User: The target is the TRF2-interacting telomeric protein/Rap1 C-terminal domain-containing protein from unclassified Betaproteobacteria.

Target sequence: MIWMEHSEALSIVRSLANGVDPGNGEAFAPESPYQRVETVRALFVAAEALEQAGRAERRRSELPAKTGQPWSENEDRNLLASFDAGRGLADLAAEHQRTQTGIRARLVKYGRLAG

Starting minibinder: PPPSLEEIALVVARNVLIEVRDDLRERIARNGGGSPEMRERLRTLESSIAIVSELIEYPRRKRQ

This is the structural model for those sequences.
Amino acid sequence: MIWMEHSEALSIVRSLANGVDPGNGEAFAPESPYQRVETVRALFVAAEALEQAGRAERRRSELPAKTGQPWSENEDRNLLASFDAGRGLADLAAEHQRTQTGIRARLVKYGRLAG
Amino acid sequence: PPPSLEEIALVVARNVLIEVRDDLRERIARNGGGSPEMRERLRTLESSIAIVSELIEYPRRKRQ
């Protein structure tokens, strides 16, 4: 799973930033190039980037399949027909594999709901 | 456009990971294939290099 791989990478990079060799679990010598301030600062910045990427990936993997994809004319017609037939937003979201927020926004665009 | 501080930091992190990975590979070779723990550390290091590399490459591909 991709988010587990981000978590592993984050742990390794944090180990480096804290002056610990992930290859053997021991502290780097004080004179090691990996103890230089510039390197340590860069490692902490990289760790933050990894953490943010992992959060974004987890959010994406929890979203419905069509989230963020453009709407076709056929999908729009199906949405409007289903809504006009009385389907609720939760059912429409599941049917279209989109978020309820996305369904609501599209219905507002077509004048079926108030903005 | 010039590389962001984040991109520069990720390149530094990748270089450090590669150096540590190469050292572990050499130790494994000297020790008859290494212990299961050494091999797991190697797998994790290689996976980490791949993930950091993807974070570096992804924005560059989008700019093309």
């Amino acid at each position: 799973m991709i988010w587990m791989e981000h978590s592993e990478a984050l742990s390794i990079v944090r180990s480096l930033a804290n002056g610990v060799d992930p290859g053997n679990g021991e502290a780097f010598a004080p004179e090691s190039p990996y103890q230089r301030v510039e390197t340590v600062r860069a490692l902490f910045v990289a760790a933050e980037a990894l953490e943010q990427a992992g959060r974004a990936e987890r959010r994406r993997s929890e979203l419905p399949a069509k989230t963020g994809q453009p709407w076709s004319e056929n999908e729009d017609r199906n949405l409007l027909a289903s809504f006009d037939a009385g389907r609720g937003l939760a059912d429409l979201a599941a049917e279209h594999q989109r978020t309820q927020t996305g369904i609501r926004a599209r219905l507002v665009k077509y004048g079926r709901l108030a903005g | 456009p010039p590389p962001s501080l984040e991109e520069i930091a990720l390149v530094v992190a990748r270089n450090v990971l590669i150096e540590v990975r190469d050292d572990l590979r050499e130790r494994i070779a000297r020790n008859g294939g290494g212990s299961p723990e050494m091999r797991e550390r190697l797998r994790t290091l290689e996976s980490s290099i791949a993930i950091v590399s993807e974070l570096i490459e992804y924005p560059r591909r989008k700019r093309q």

All structures and verdicts here come from computed predictions, not from measurements. With the starting minibinder as the template, what does V12I in helix 1 do?

Expert: This variant is expected to bind about as well as the template, which stays unchanged. Binder V12 rests against target A42, and isoleucine does the same, so the extra carbon appears to fit without adding anything useful.

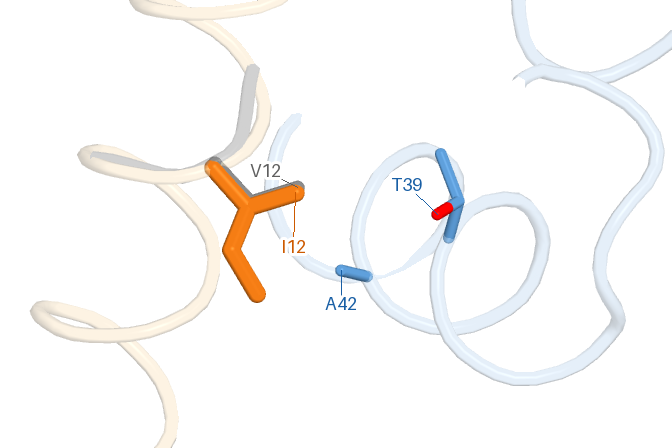
V12I, with the old side chain in gray, the new one in orange, and target T39 and A42 in blue. Here and below, any dashes link polar atoms that lie close in one sampled model; the text follows the consensus of the predictions, so the two can differ.

User: What about L5Y, near the start of helix 1?

Expert: Predicted binding is essentially unchanged, so L5 stays. Leucine and tyrosine both only graze target V45, which suggests that the position is too peripheral for the ring to bury much surface.

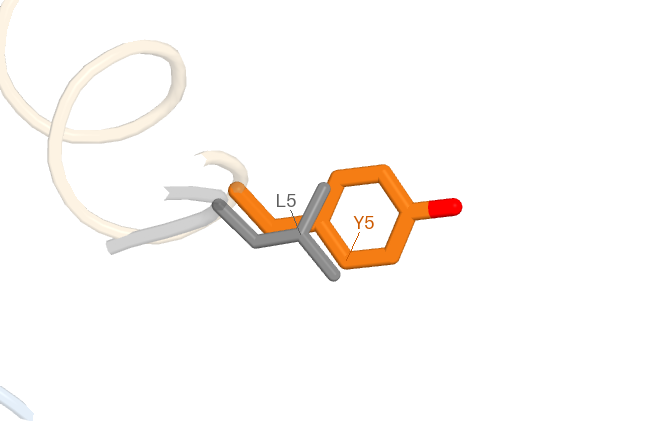
L5Y, with no target residue near enough to draw.

User: And S35T, in the loop between the helices?

Expert: It is expected to be a stronger binder, and it becomes the template. Neither serine nor threonine keeps a contact with the target, so the interface does not explain the gain. The branched threonine might restrict the loop helpfully, but that is conjecture.

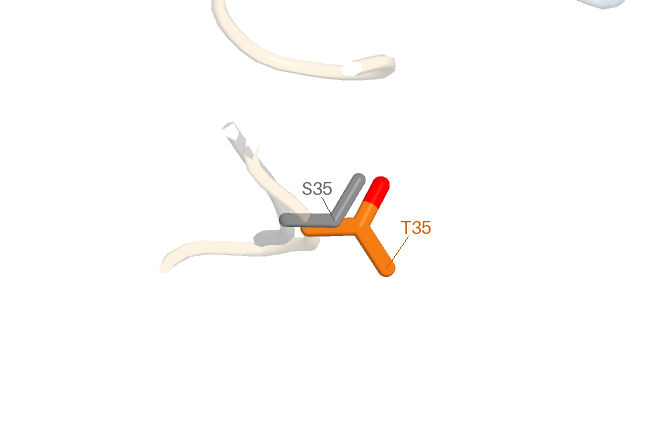
S35T, with no target residue within drawing range.

User: How does S47H in helix 2 fare?

Expert: A weaker binder is expected, so the template keeps S47. Serine brushes target E5, whereas histidine brushes target E8. The bulkier ring may be harder to accommodate beside the target helix, though such faint contacts leave the cause unclear.

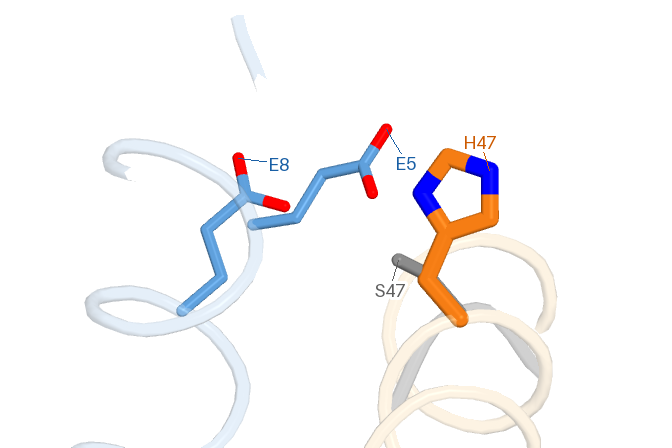
S47H beside target E5 and E8.

User: What happens with L55I, further along helix 2?

Expert: The variant is expected to bind comparably, and L55 is retained. Leucine lies against target L50 and A53, but the variant docks differently, placing I55 on target Y34 and T39. Even a replacement between isomers can therefore change the modelled arrangement while leaving the verdict the same.

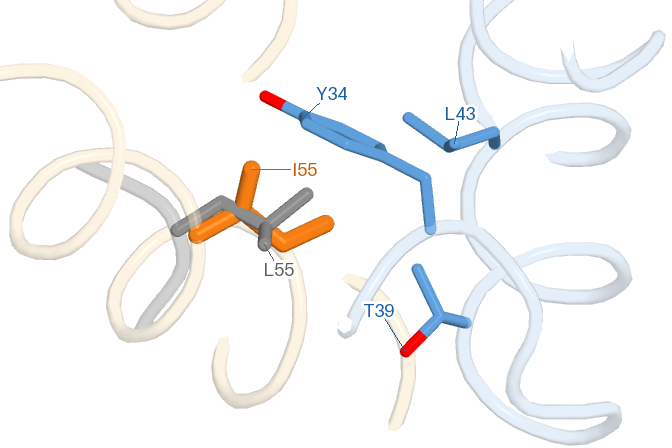
L55I with target Y34, T39 and L43, the old binder overlaid on the new pose.

User: What does Q64Y do at the C-terminus?

Expert: No real change in binding is predicted, and it is not carried forward. Neither residue settles against the target, so the aromatic ring seems to have no lasting partner.

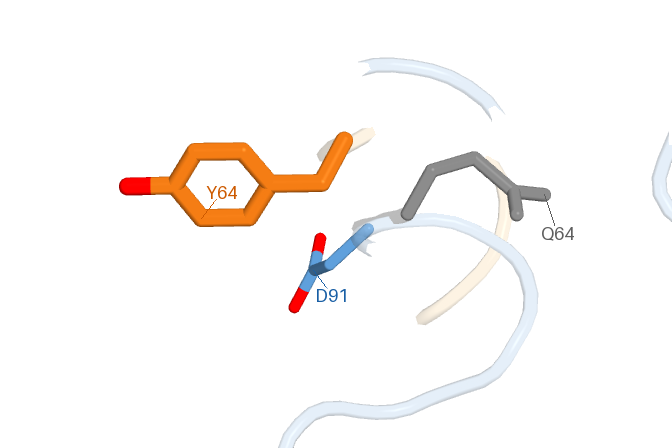
Q64Y with target D91, the old binder overlaid on the new pose.

User: What about A13R in helix 1?

Expert: This is expected to be a much weaker binder, so A13 stays. The alanine sits lightly against target L43 and A46, while the arginine variant cannot be placed reliably on the target. The likely reason is that a long, charged side chain does not fit a tight, nonpolar space. A residue making little contact can still matter by being small.

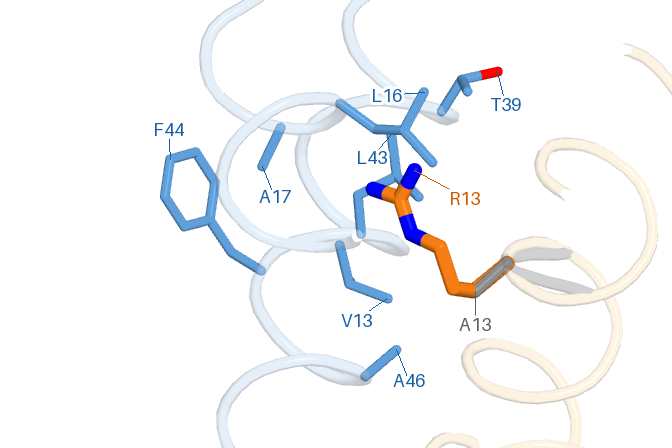
A13R overlaid on the earlier design's pose, among target residues including V13, L16, L43 and A46.

User: And L24R, later in the same helix?

Expert: The variant is expected to be a weaker binder and is set aside. Binder L24 only skims target G23, whereas arginine forms a salt bridge with target D21. However, the binder shifts: its E19 loses packing against target Y34, its V20 leaves target P22, and its R41 loses a hydrogen bond to the P22 backbone. The new charge pair apparently does not repay those losses.

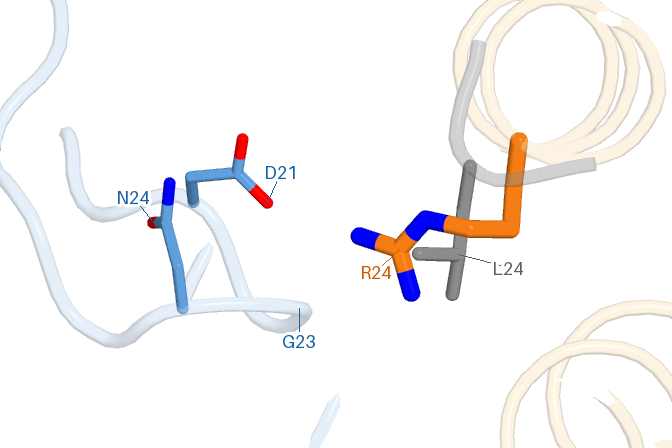
L24R near target D21, G23 and N24.

User: How does T44K in helix 2 compare?

Expert: A stronger binder is expected, and T44K joins S35T in the template. Threonine contacts target I12, while lysine lies against both I12 and E8. Its long carbon chain probably offers more packing surface, and its positive charge may suit the acidic E8, although no salt bridge is modelled between them.

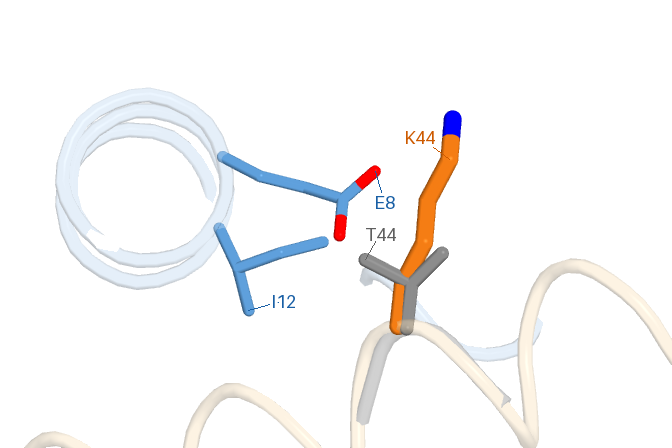
T44K with target E8 and I12.

User: What does R27K in helix 1 do?

Expert: It is expected to bind much like the template, which keeps R27. This arginine hydrogen-bonds to the target G23 backbone in the starting model, but in the current template it only grazes G23 and N24. Lysine keeps the charge and a light touch on N24, so little seems to be at stake.

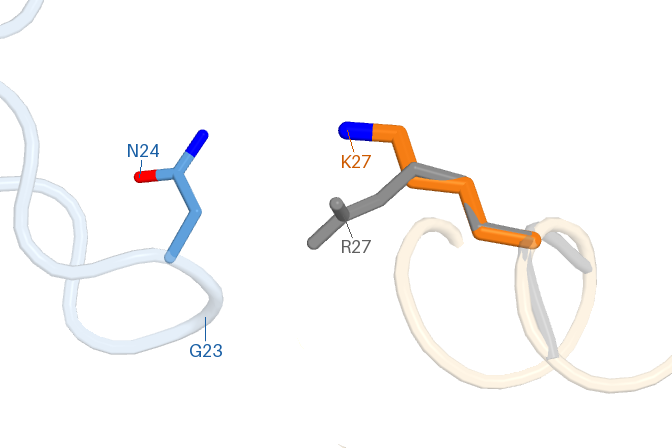
R27K near target G23 and N24.

User: What about R41Y in helix 2?

Expert: This replacement is expected to give a weaker binder, so R41 remains. Arginine donates a hydrogen bond to the target P22 backbone and lies along G23 and N24. Tyrosine instead hydrogen-bonds to target D21 and the G23 backbone, and rests on P22 and G23.

Elsewhere, binder V20 trades target P22 for Y34, binder L17 loses target L16, and binder K44 loses target I12. The rigid ring may engage the loop at the expense of packing that the flexible arginine allows.

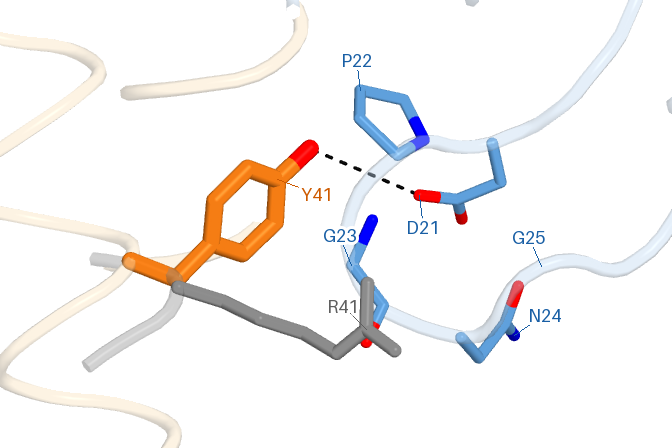
R41Y beside the target loop from D21 to G25.

User: And L55W in helix 2?

Expert: A far weaker binder is expected, and the template keeps L55. Leucine's contacts with target L50 and A53 give way to another docking arrangement, with tryptophan against target L16, Y34, T39 and L43. Since isoleucine also changes the pose, leucine's particular shape may favor the original site. The new contacts alone do not explain why tryptophan fares so much worse, though its bulk is a plausible factor.

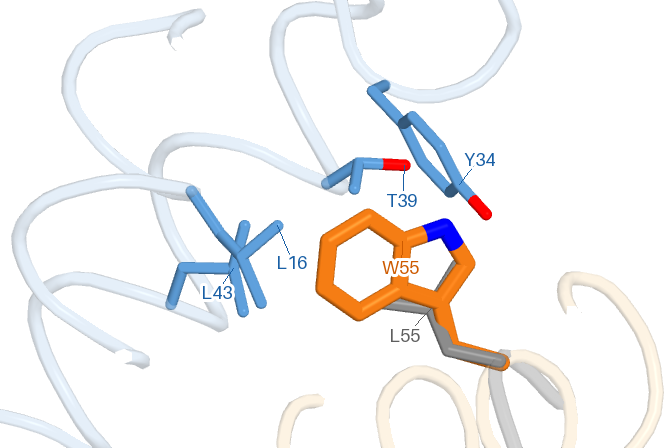
L55W with target L16, Y34, T39 and L43, the old binder overlaid on the new pose.

User: What happens with E6F, early in helix 1?

Expert: It is expected to be a weaker binder and is dropped. Binder E6 leans on target A49, whereas the variant adopts a different pose, with F6 against target L16, D21, P22 and F28. The hydrophobic ring may favor that patch while leaving the rest of the binder less well matched.

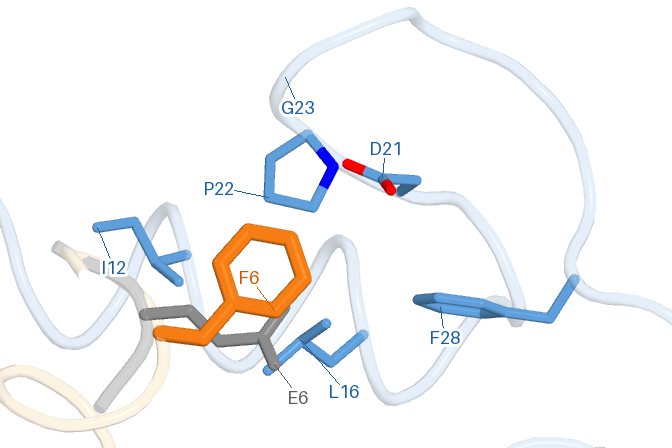
E6F with target residues including L16, D21, P22 and F28, the old binder overlaid on the new pose.

User: How about Q64L at the C-terminus?

Expert: Expected binding stays about level, so Q64 is kept. In the current template, Q64 makes a backbone hydrogen bond with target R59, while leucine only brushes target A56 and R60. Together with Q64Y, this suggests that the terminal side chain contributes little.

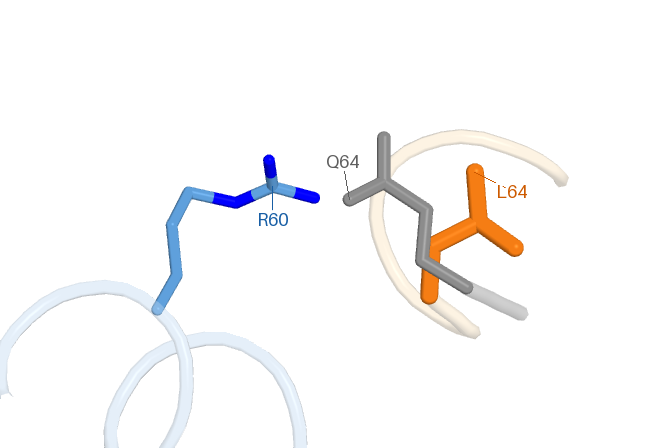
Q64L near target R60.

User: What does P59Y in helix 2 do?

Expert: This variant is expected to be a stronger binder and becomes the template. Proline has no lasting target contact, and tyrosine only just reaches target A49. Beyond that, binder A9 gains packing against target A46, and binder L55 against A49. Proline lacks the backbone NH used in helical hydrogen bonds, so its removal may help the helices seat more closely. That effect cannot be separated here from adding the ring.

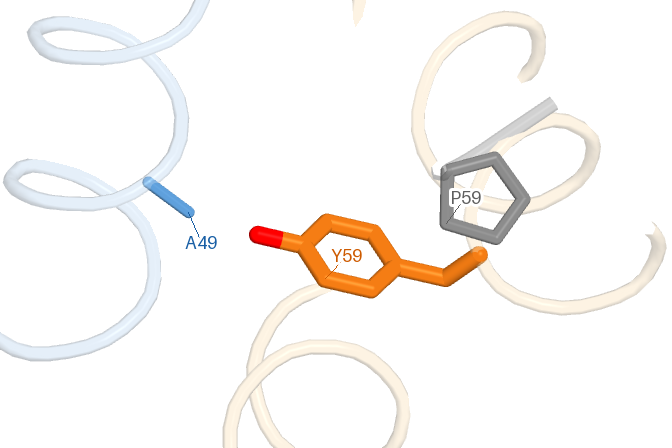
P59Y beside target A49.

User: And V20L in helix 1?

Expert: It is expected to be neither stronger nor weaker as a binder, so V20 stays. Valine contacts target P22, and leucine reaches target L16 as well. Meanwhile, binder L17 loses L16, binder E6 loses target A49, and binder R41 loses its hydrogen bond to the P22 backbone. The larger side chain seems to redistribute contacts without a net gain.

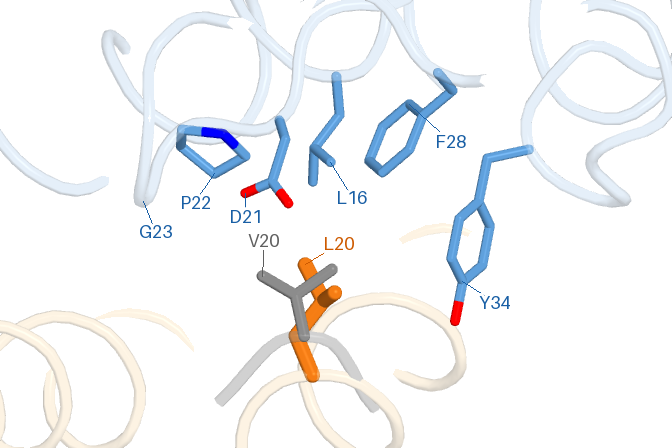
V20L among target residues including L16, P22, F28 and Y34.

User: Which design is best overall, and what does this target want from a binder?

Expert: The best is S35T/T44K/P59Y, which is expected to be a much stronger binder than the starting design and has a confidently predicted interface.

Final sequence: PPPSLEEIALVVARNVLIEVRDDLRERIARNGGGTPEMRERLRKLESSIAIVSELIEYYRRKRQ

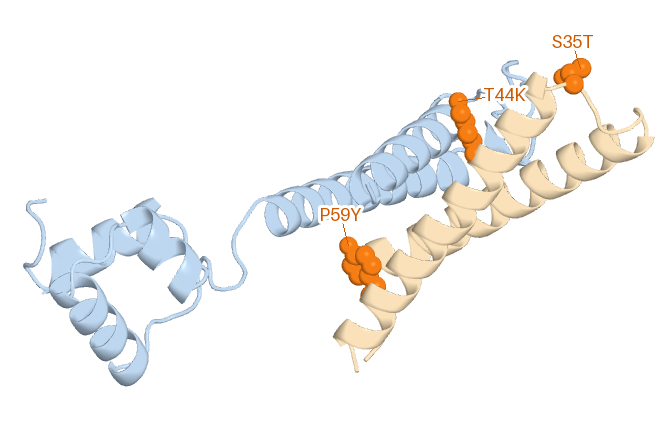
The final complex, with the target in pale blue, the binder in pale orange, and the S35T/T44K/P59Y side chains as orange spheres.

The predictions favor a binding face built mainly from small and aliphatic side chains. On binder helix 1, A9, L10 and V12 cover the target stretch formed by A42, V45, A46 and A49, while V16, L17 and V20 meet target L16, Y34 and P22. On helix 2, S48 and I51 sit around target A9, and V52 and L55 cover target L50, with L55 also reaching A49 and A53.

Long polar side chains suit the edges. Binder E19 hydrogen-bonds to target Y34, and binder R41 to the target P22 backbone. Target E8 forms a salt bridge with binder R43 and packs against binder K44, which may also offset the nearby negative charge of binder E40. Threonine at binder position 35 and tyrosine at 59 are favored despite little or no direct contact.

The predictions also favor keeping the binder's small A13 and S47, and leucine at 55. They argue most strongly against arginine at 13 and tryptophan at 55, and also against histidine at 47. E6F, L24R and R41Y are likewise best avoided, since each makes new local contacts while disturbing the wider modelled interface.